Editing a nanobody against a bacterial protein

Our target is the bacterial gamma-butyrobetaine hydroxylase-like N-terminal domain-containing protein.

Here is its sequence: MTMSNNLFIKEFETMNDFILVSFSDETESIIPLEILRKKCPCADCSGEVDALGNLYKGPTKKLNDSSFQINGIQPVGYYGLRPFWKDGHSTGIFTIELLKELSE

And here is the starting nanobody, numbered sequentially rather than by an antibody scheme: QLQLVETGGGLVKPGGSLRLSCVVSGFRISNYVMAWVRQAPGKELEWVSTIVDKIGKIYYEDSVRGRFTISTDNAKNTLYLQMSSLKPEDTAVYYCARYRLGGDTILERFGPWGQGTQVTVSS

Modelled complex:
């Protein structure tokens, strides 16, 4: 089924302290880099949910100034963005739904 | 459809003040990066100030910092530029514009645009 397959990321741009993302539905997301990093969806940052709904989260790494600075962003298909942070973190993929949610 | 209408320009003596307004229809300014851009006679477009209302960030070109204040009234969907300590060098047509991703030049980096309002600073 392909309903809603028209939604994709058109363009994105990183500013000093936020990211701007435009979508095919003519809307935009504006997300502070601090929020983007703190809400990283990867298993290391947000934990994993098992088949019984239990959340398991490994040791939390301490964040520093470089944890909120971006080296680059890699598009993942047309549906997501993968930030590469200056602290070396790069395991989070932000889907369109998450990017819209974080922009409020 | 989308419309930006600037008002508030005029003739003012050096040291004077003006408040520019930009009434927007067709989109909510709180959801976008909004800016003032100006063009002096015979000169290229020059960025003046930017507001990112959603995250509370404001930016100014160095020559206007401390003299100009950008703000919004989201209930009226209106962008403002309060200008004080005006100088002859501030003489220009002032445009309200929305930031556009992916542009290299000011013309490409902004749009849609208003029609502009003339500010003339002269004795």

All the structures and binding effects you will hear about come from a computer model, and none has been measured.

We begin with Y99F/G102P, a pair strongly disfavored by the calculation. The binder's Tyr99 starts out hydrogen-bonded to the target's Glu13 and resting against its Met15 and Leu20, while the binder's Gly102 just grazes target Glu11. Phenylalanine lacks the hydroxyl, and proline restricts the backbone of the CDR3 loop. Either could matter, but the model cannot place this variant reliably. The starting design remains our incumbent, the design to beat.

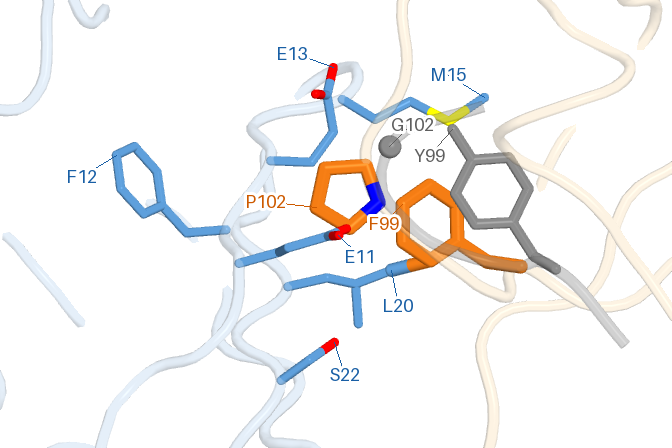
Y99F/G102P near target Glu11, Glu13, Met15 and Leu20, with old side chains in gray, new ones in orange and target residues in blue. Throughout, dashed lines are the polar contacts of just the one model drawn; only those that persist from model to model count as bonds in the text.

Round two, V33I/L101F, is predicted to destabilize the complex. In the incumbent, binder Val33 touches target Leu20, and binder Leu101 lies across the target's strands at Glu11, Glu13 and Leu20 through Ser22. Both edits add bulk, so crowding is possible, though we have no dependable structure to check.

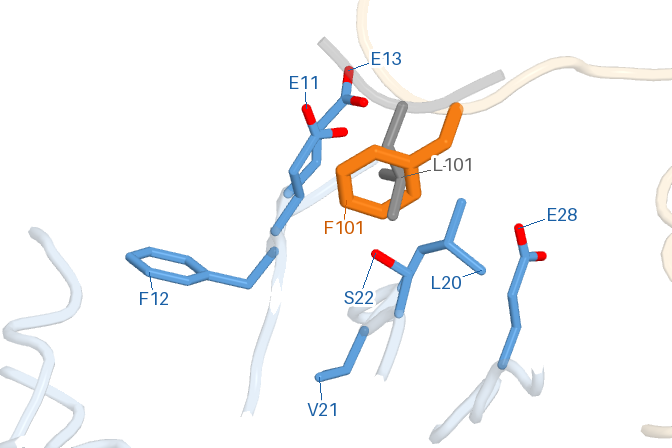
L101F with target Glu11, Glu13, Leu20 and Ser22.

In round three we try Y99R, and the calculation is indifferent. The arginine replaces the tyrosine's hydrogen bond to target Glu13 with a salt bridge, still touching Met15 but leaving Leu20. It looks like an even trade of packing for charge pairing, and the incumbent keeps its tyrosine.

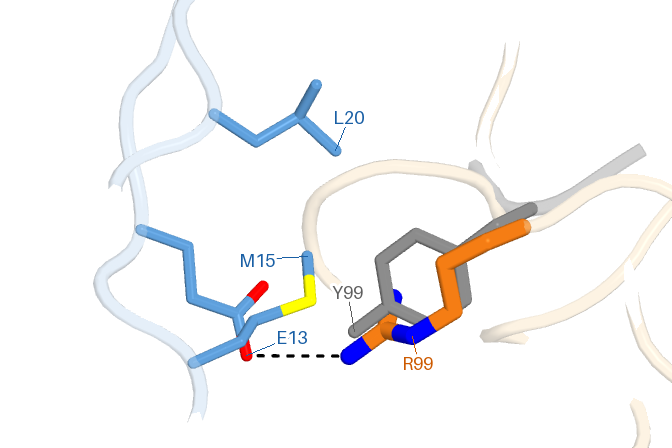
Y99R beside target Glu13, Met15 and Leu20.

Round four brings I55W, which is favored by the calculation. Ile55, in the binder's CDR2, sits on a hydrophobic patch made of the target's Phe18, Ile30 and Pro32. Tryptophan keeps Phe18 and Pro32, reaches the target's helical residues Ile35 and Ser103, and hydrogen-bonds to the backbone of Ile30. Some neighboring contacts shift too, but the likely explanation is that the indole offers both a broad nonpolar face and a hydrogen-bond donor. We carry Trp55 forward.

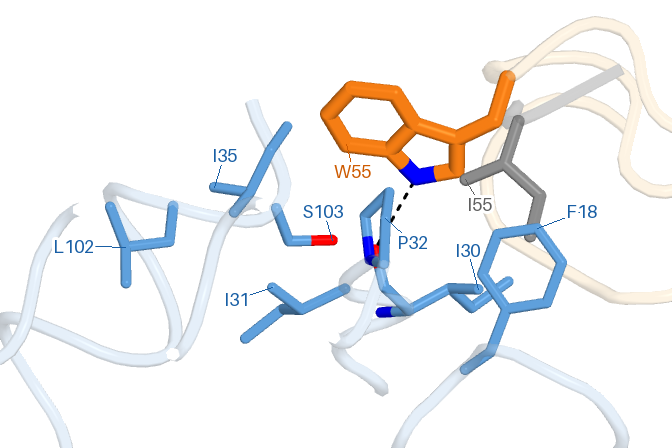
I55W among target Phe18, Ile30, Pro32, Ile35 and Ser103.

Next comes G102H, and it is predicted to destabilize the complex. In this incumbent, the backbone of binder Gly102 hydrogen-bonds to target Glu13. Histidine preserves that bond and adds others to the target's Glu11 and the backbone of its Phe12, while binder Leu101 slips off target Val21. These contacts don't readily explain the result; perhaps the loop needs glycine's flexibility.

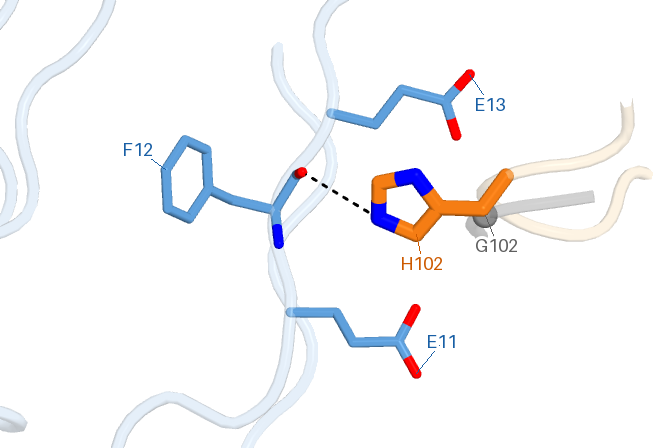
G102H alongside target Glu11, Phe12 and Glu13.

Round six tries Y99R with Trp55 in place, and predicted stability is essentially unchanged. Arginine again forms a salt bridge with target Glu13, this time giving up the ring's packing against both Met15 and Leu20. Gain and loss seem to cancel, so Tyr99 stays.

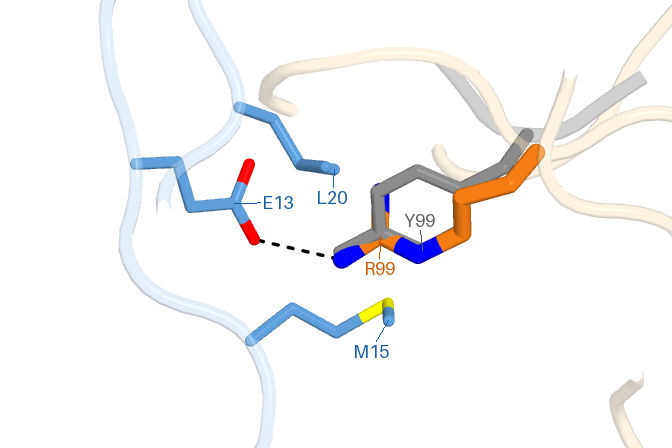
Y99R with the target's Glu13, Met15 and Leu20.

In round seven, K57M/Y99R is predicted to stabilize the complex. Binder Lys57 touches target Phe18, and methionine extends that contact to Pro32. Binder Arg99 pairs with target Glu13 and touches Met15, while the binder's Val52 and Trp55 settle against target Ile30. Since Y99R alone makes no difference on this incumbent, we can infer that Met57 matters, by itself or together with the arginine. An uncharged chain plausibly suits the hydrophobic patch better. Both edits join the incumbent.

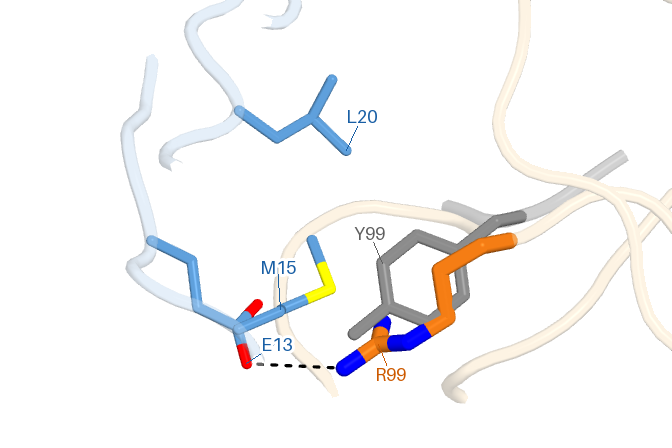
The Y99R edit facing target Glu13, Met15 and Leu20.

Now take W55I/M57E, which the calculation disfavors by a wide margin. Isoleucine returns to the target's Phe18, Ile30 and Pro32, without the backbone hydrogen bond or the reach to the helices. The new glutamate lands near target Asp17, and binder Tyr59 loses its hydrogen bond to that aspartate. Lost packing and charge repulsion probably both contribute.

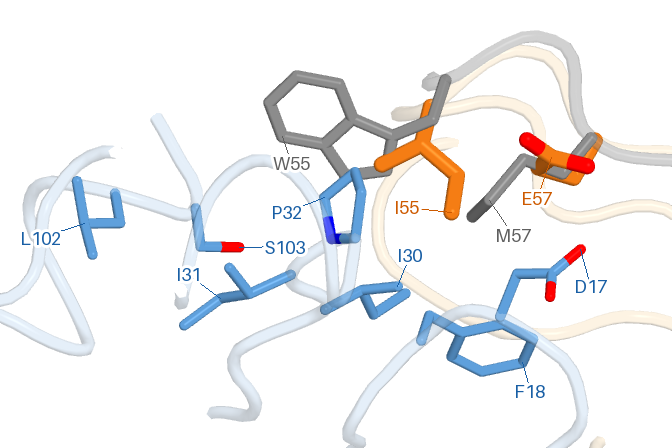
W55I/M57E near target Asp17, Phe18, Ile30 and Pro32.

Round nine, L101E, is predicted to destabilize the complex severely. Binder Leu101 covers the target from Glu11 through Glu13 and from Leu20 through Ser22. Glutamate retains some of that packing and even hydrogen-bonds to Ser22, but it puts a negative charge close to the target's Glu11 and Glu28. Repulsion apparently outweighs the new bond.

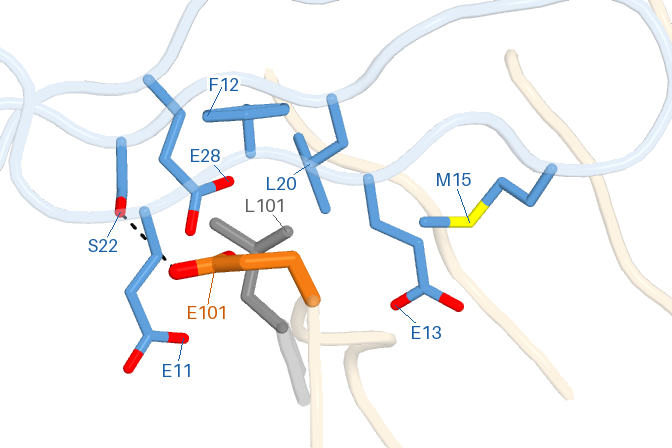
L101E amid target Glu11, Leu20, Ser22 and Glu28.

With W55I/L101F, round ten is heavily disfavored by the calculation. Phenylalanine keeps all of leucine's contacts and adds target Glu28, whereas isoleucine again forfeits the target's Ile35, Ser103 and the bond to the Ile30 backbone. Round four makes the missing tryptophan a natural suspect, although we cannot clear the phenylalanine.

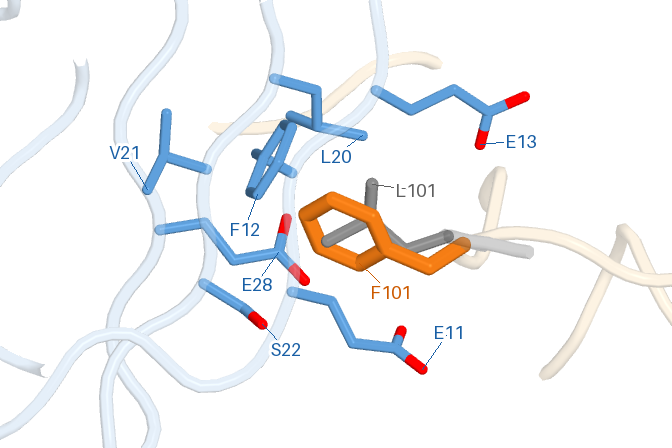
L101F against target Glu11, Phe12, Leu20, Ser22 and Glu28.

For Y32S/V52E, in round eleven, the prediction is a large destabilization. Binder Tyr32 leans on target Glu28, and binder Val52 on target Phe18 and Ile30. No trustworthy arrangement emerges for the variant, so we can only reason from the incumbent: serine would cover less surface, and glutamate would bring a charge onto a nonpolar patch.

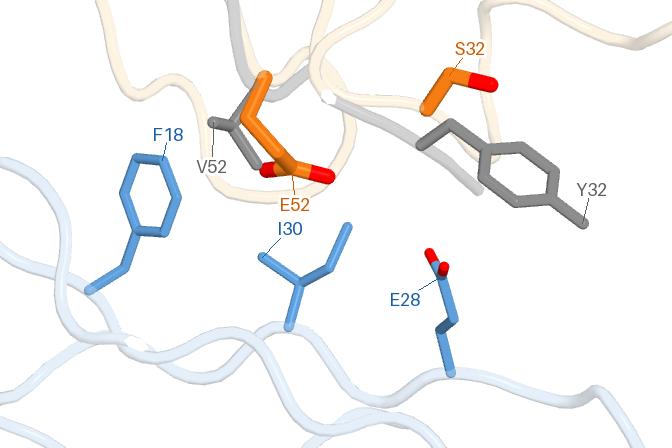
Y32S/V52E with target Phe18, Glu28 and Ile30.

Round twelve tests K54Y/R100H, and the calculation disfavors it. Binder Lys54 hydrogen-bonds to the backbone of target Ser103; tyrosine moves that bond to Glu104 and rests against it. Binder Arg100 only brushes target Glu13, and histidine finds no lasting partner. Elsewhere, binder Tyr59 and Gly102 lose their hydrogen bonds to target Asp17 and Glu13, respectively. That may be the cost, though we can't say which edit causes it.

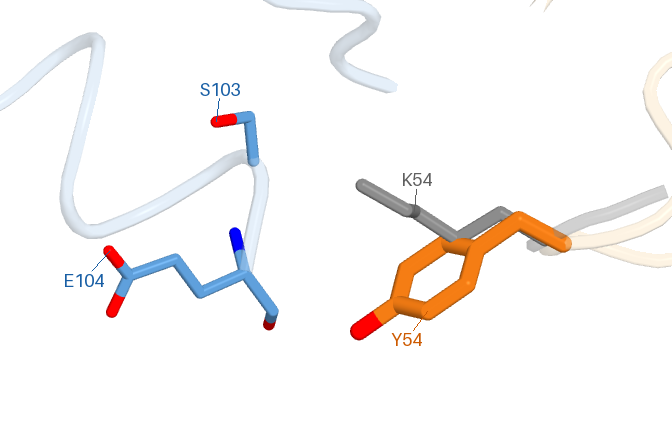
K54Y next to target Ser103 and Glu104.

Round thirteen tests L101P/D104R, and the calculation favors it. Proline keeps the target's Glu11, Phe12, Leu20 and Ser22 but lets go of Glu13 and Val21. Binder position 104 has no persistent contact as either aspartate or arginine, so contacts don't account for the gain. Proline may stiffen the loop in a useful shape, or the added positive charge may suit this acidic surface from a distance. We carry both edits forward without dividing the credit.

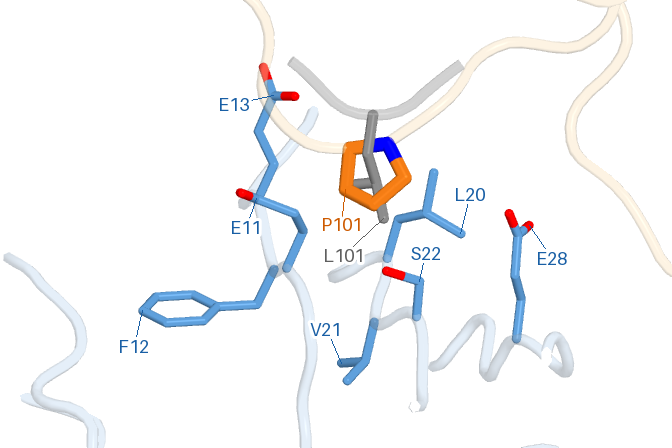
L101P over target Glu11, Phe12, Leu20 and Ser22.

We move to Y32F/R99Q, which is predicted to destabilize the complex. Phenylalanine lies against target Glu28 just as tyrosine does. Glutamine still touches target Met15 but cannot form the salt bridge to Glu13, which the binder's Arg109 takes over. That replacement may be a poorer one, or the hydroxyl of binder Tyr32 may matter more than its contacts suggest.

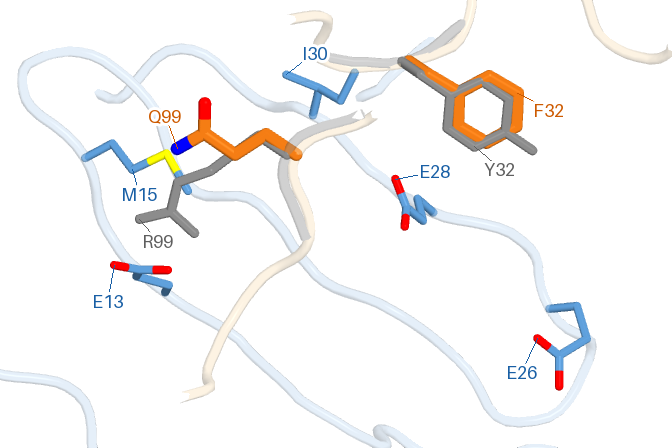
Y32F/R99Q with target Glu13, Met15 and Glu28.

In round fifteen, Y59F/R99Y is strongly disfavored by the calculation. Without its hydroxyl, binder residue 59 still rests on the target's Asn16 and Phe18 but loses the hydrogen bond to Asp17. At binder position 99, the salt bridge to target Glu13 reverts to a hydrogen bond with wider packing. Tyrosine and arginine tie there in earlier rounds, which points toward Y59F, but the loop has since changed and arginine may now count for more.

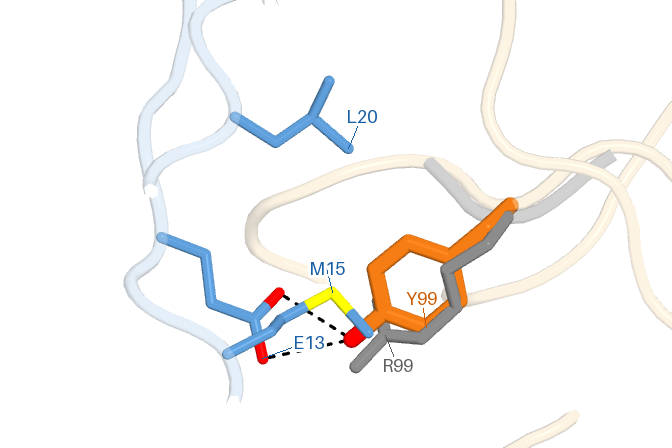
R99Y beside target Glu13, Met15 and Leu20.

Then we have Y32R/V33F, predicted to destabilize the complex greatly. You might expect arginine to pair with target Glu28, the neighbor of binder Tyr32. But binder Val33 nestles among the target's Phe18, Leu20 and Ile30, where a phenyl ring may not fit. The model finds no convincing placement for this variant, so that remains a guess.

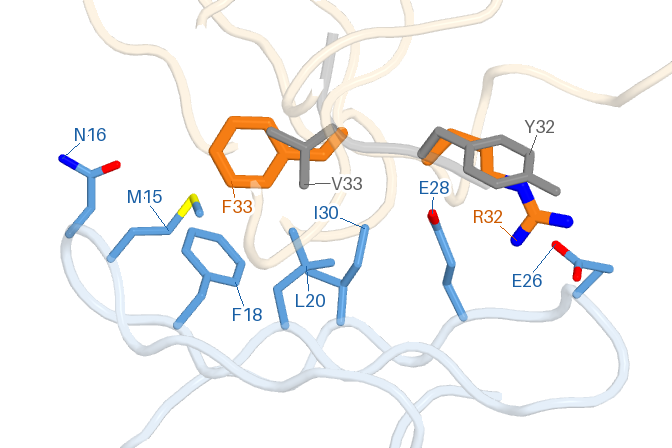
Y32R/V33F near target Phe18, Leu20, Glu28 and Ile30.

Round seventeen combines W55I/R99Y, and the calculation disfavors it sharply. Isoleucine gives up tryptophan's backbone bond and helix contacts, and tyrosine gives up the salt bridge to target Glu13. The neighbors loosen as well: binder Val33 leaves target Ile30, and binder Met57 leaves target Phe18. This fits the idea of Trp55 as an anchor, though both edits may contribute.

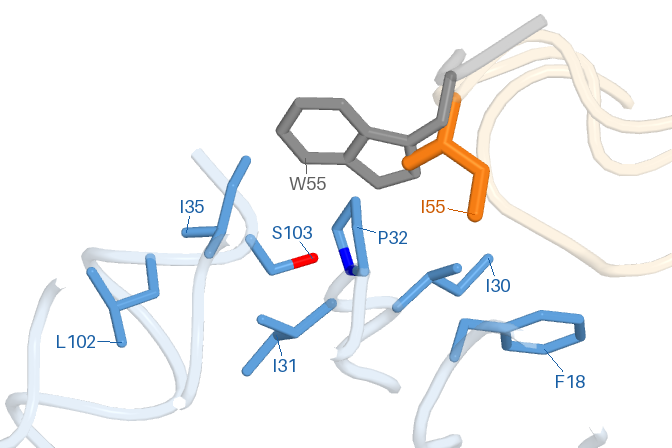
W55I among target Phe18, Ile30, Pro32, Ile35 and Ser103.

R98K, in round eighteen, is neither favored nor disfavored by the calculation. Arginine and lysine both form a salt bridge with target Glu28, suggesting that either positive side chain will serve. The incumbent keeps Arg98.

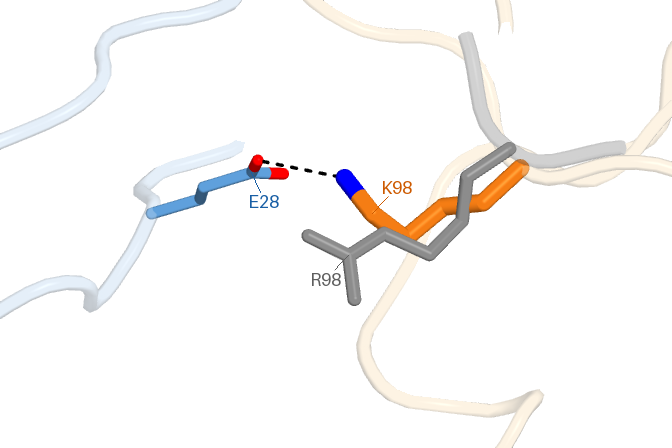
R98K opposite target Glu28.

In round nineteen, M57E/F110Y is predicted to destabilize the complex. Glutamate touches target Phe18 as methionine does, and binder position 110 makes no consistent contact with either ring. Nearby packing rearranges, with binder Val52 coming off target Ile30. A carboxylate beside the target's hydrophobic Phe18 and acidic Asp17 is the likelier problem, but this pair doesn't isolate it.

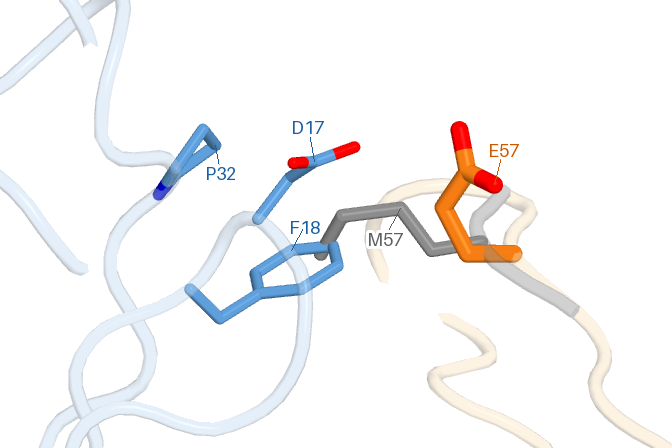
M57E by target Asp17, Phe18 and Pro32.

The best design, then, is the incumbent from round thirteen. It carries I55W/K57M/Y99R/L101P/D104R and is strongly favored over the start by the calculation, with moderate confidence in the modelled interface.

Here is its sequence: QLQLVETGGGLVKPGGSLRLSCVVSGFRISNYVMAWVRQAPGKELEWVSTIVDKWGMIYYEDSVRGRFTISTDNAKNTLYLQMSSLKPEDTAVYYCARRRPGGRTILERFGPWGQGTQVTVSS

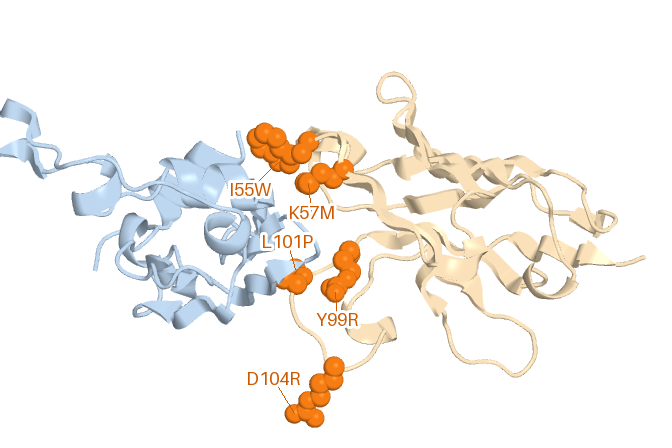
The whole final complex, with the target in pale blue, the binder in pale orange and side chains that differ from the start as orange spheres.

So what does this target want? On its hydrophobic patch around Phe18, Leu20, Ile30 and Pro32, the predictions favor nonpolar cover. The clearest case is tryptophan at binder position 55, which reaches the helices and bonds to the target's backbone. Around it, the favored binder has methionine at 57, compact valines at 33 and 52, and a tyrosine at 59 whose hydroxyl meets target Asp17.

Along the target's acidic strands, the favored binder places arginine or lysine at 98 and tyrosine at 32 against target Glu28. It meets target Glu13 with arginine at 99, although tyrosine does as well wherever that swap is tested alone. It also has glycine at 102, and proline at 101 together with arginine at 104, those two being supported only as a pair.

The predictions argue most directly against glutamate at binder position 101, histidine at 102 and a return to isoleucine at 55. Paired edits also caution against acids at 52 or 57 and extra bulk at 33. And a new hydrogen bond is not enough on its own: the calculation appears to favor it only when the side chain also suits the local charge and the shape of the loop.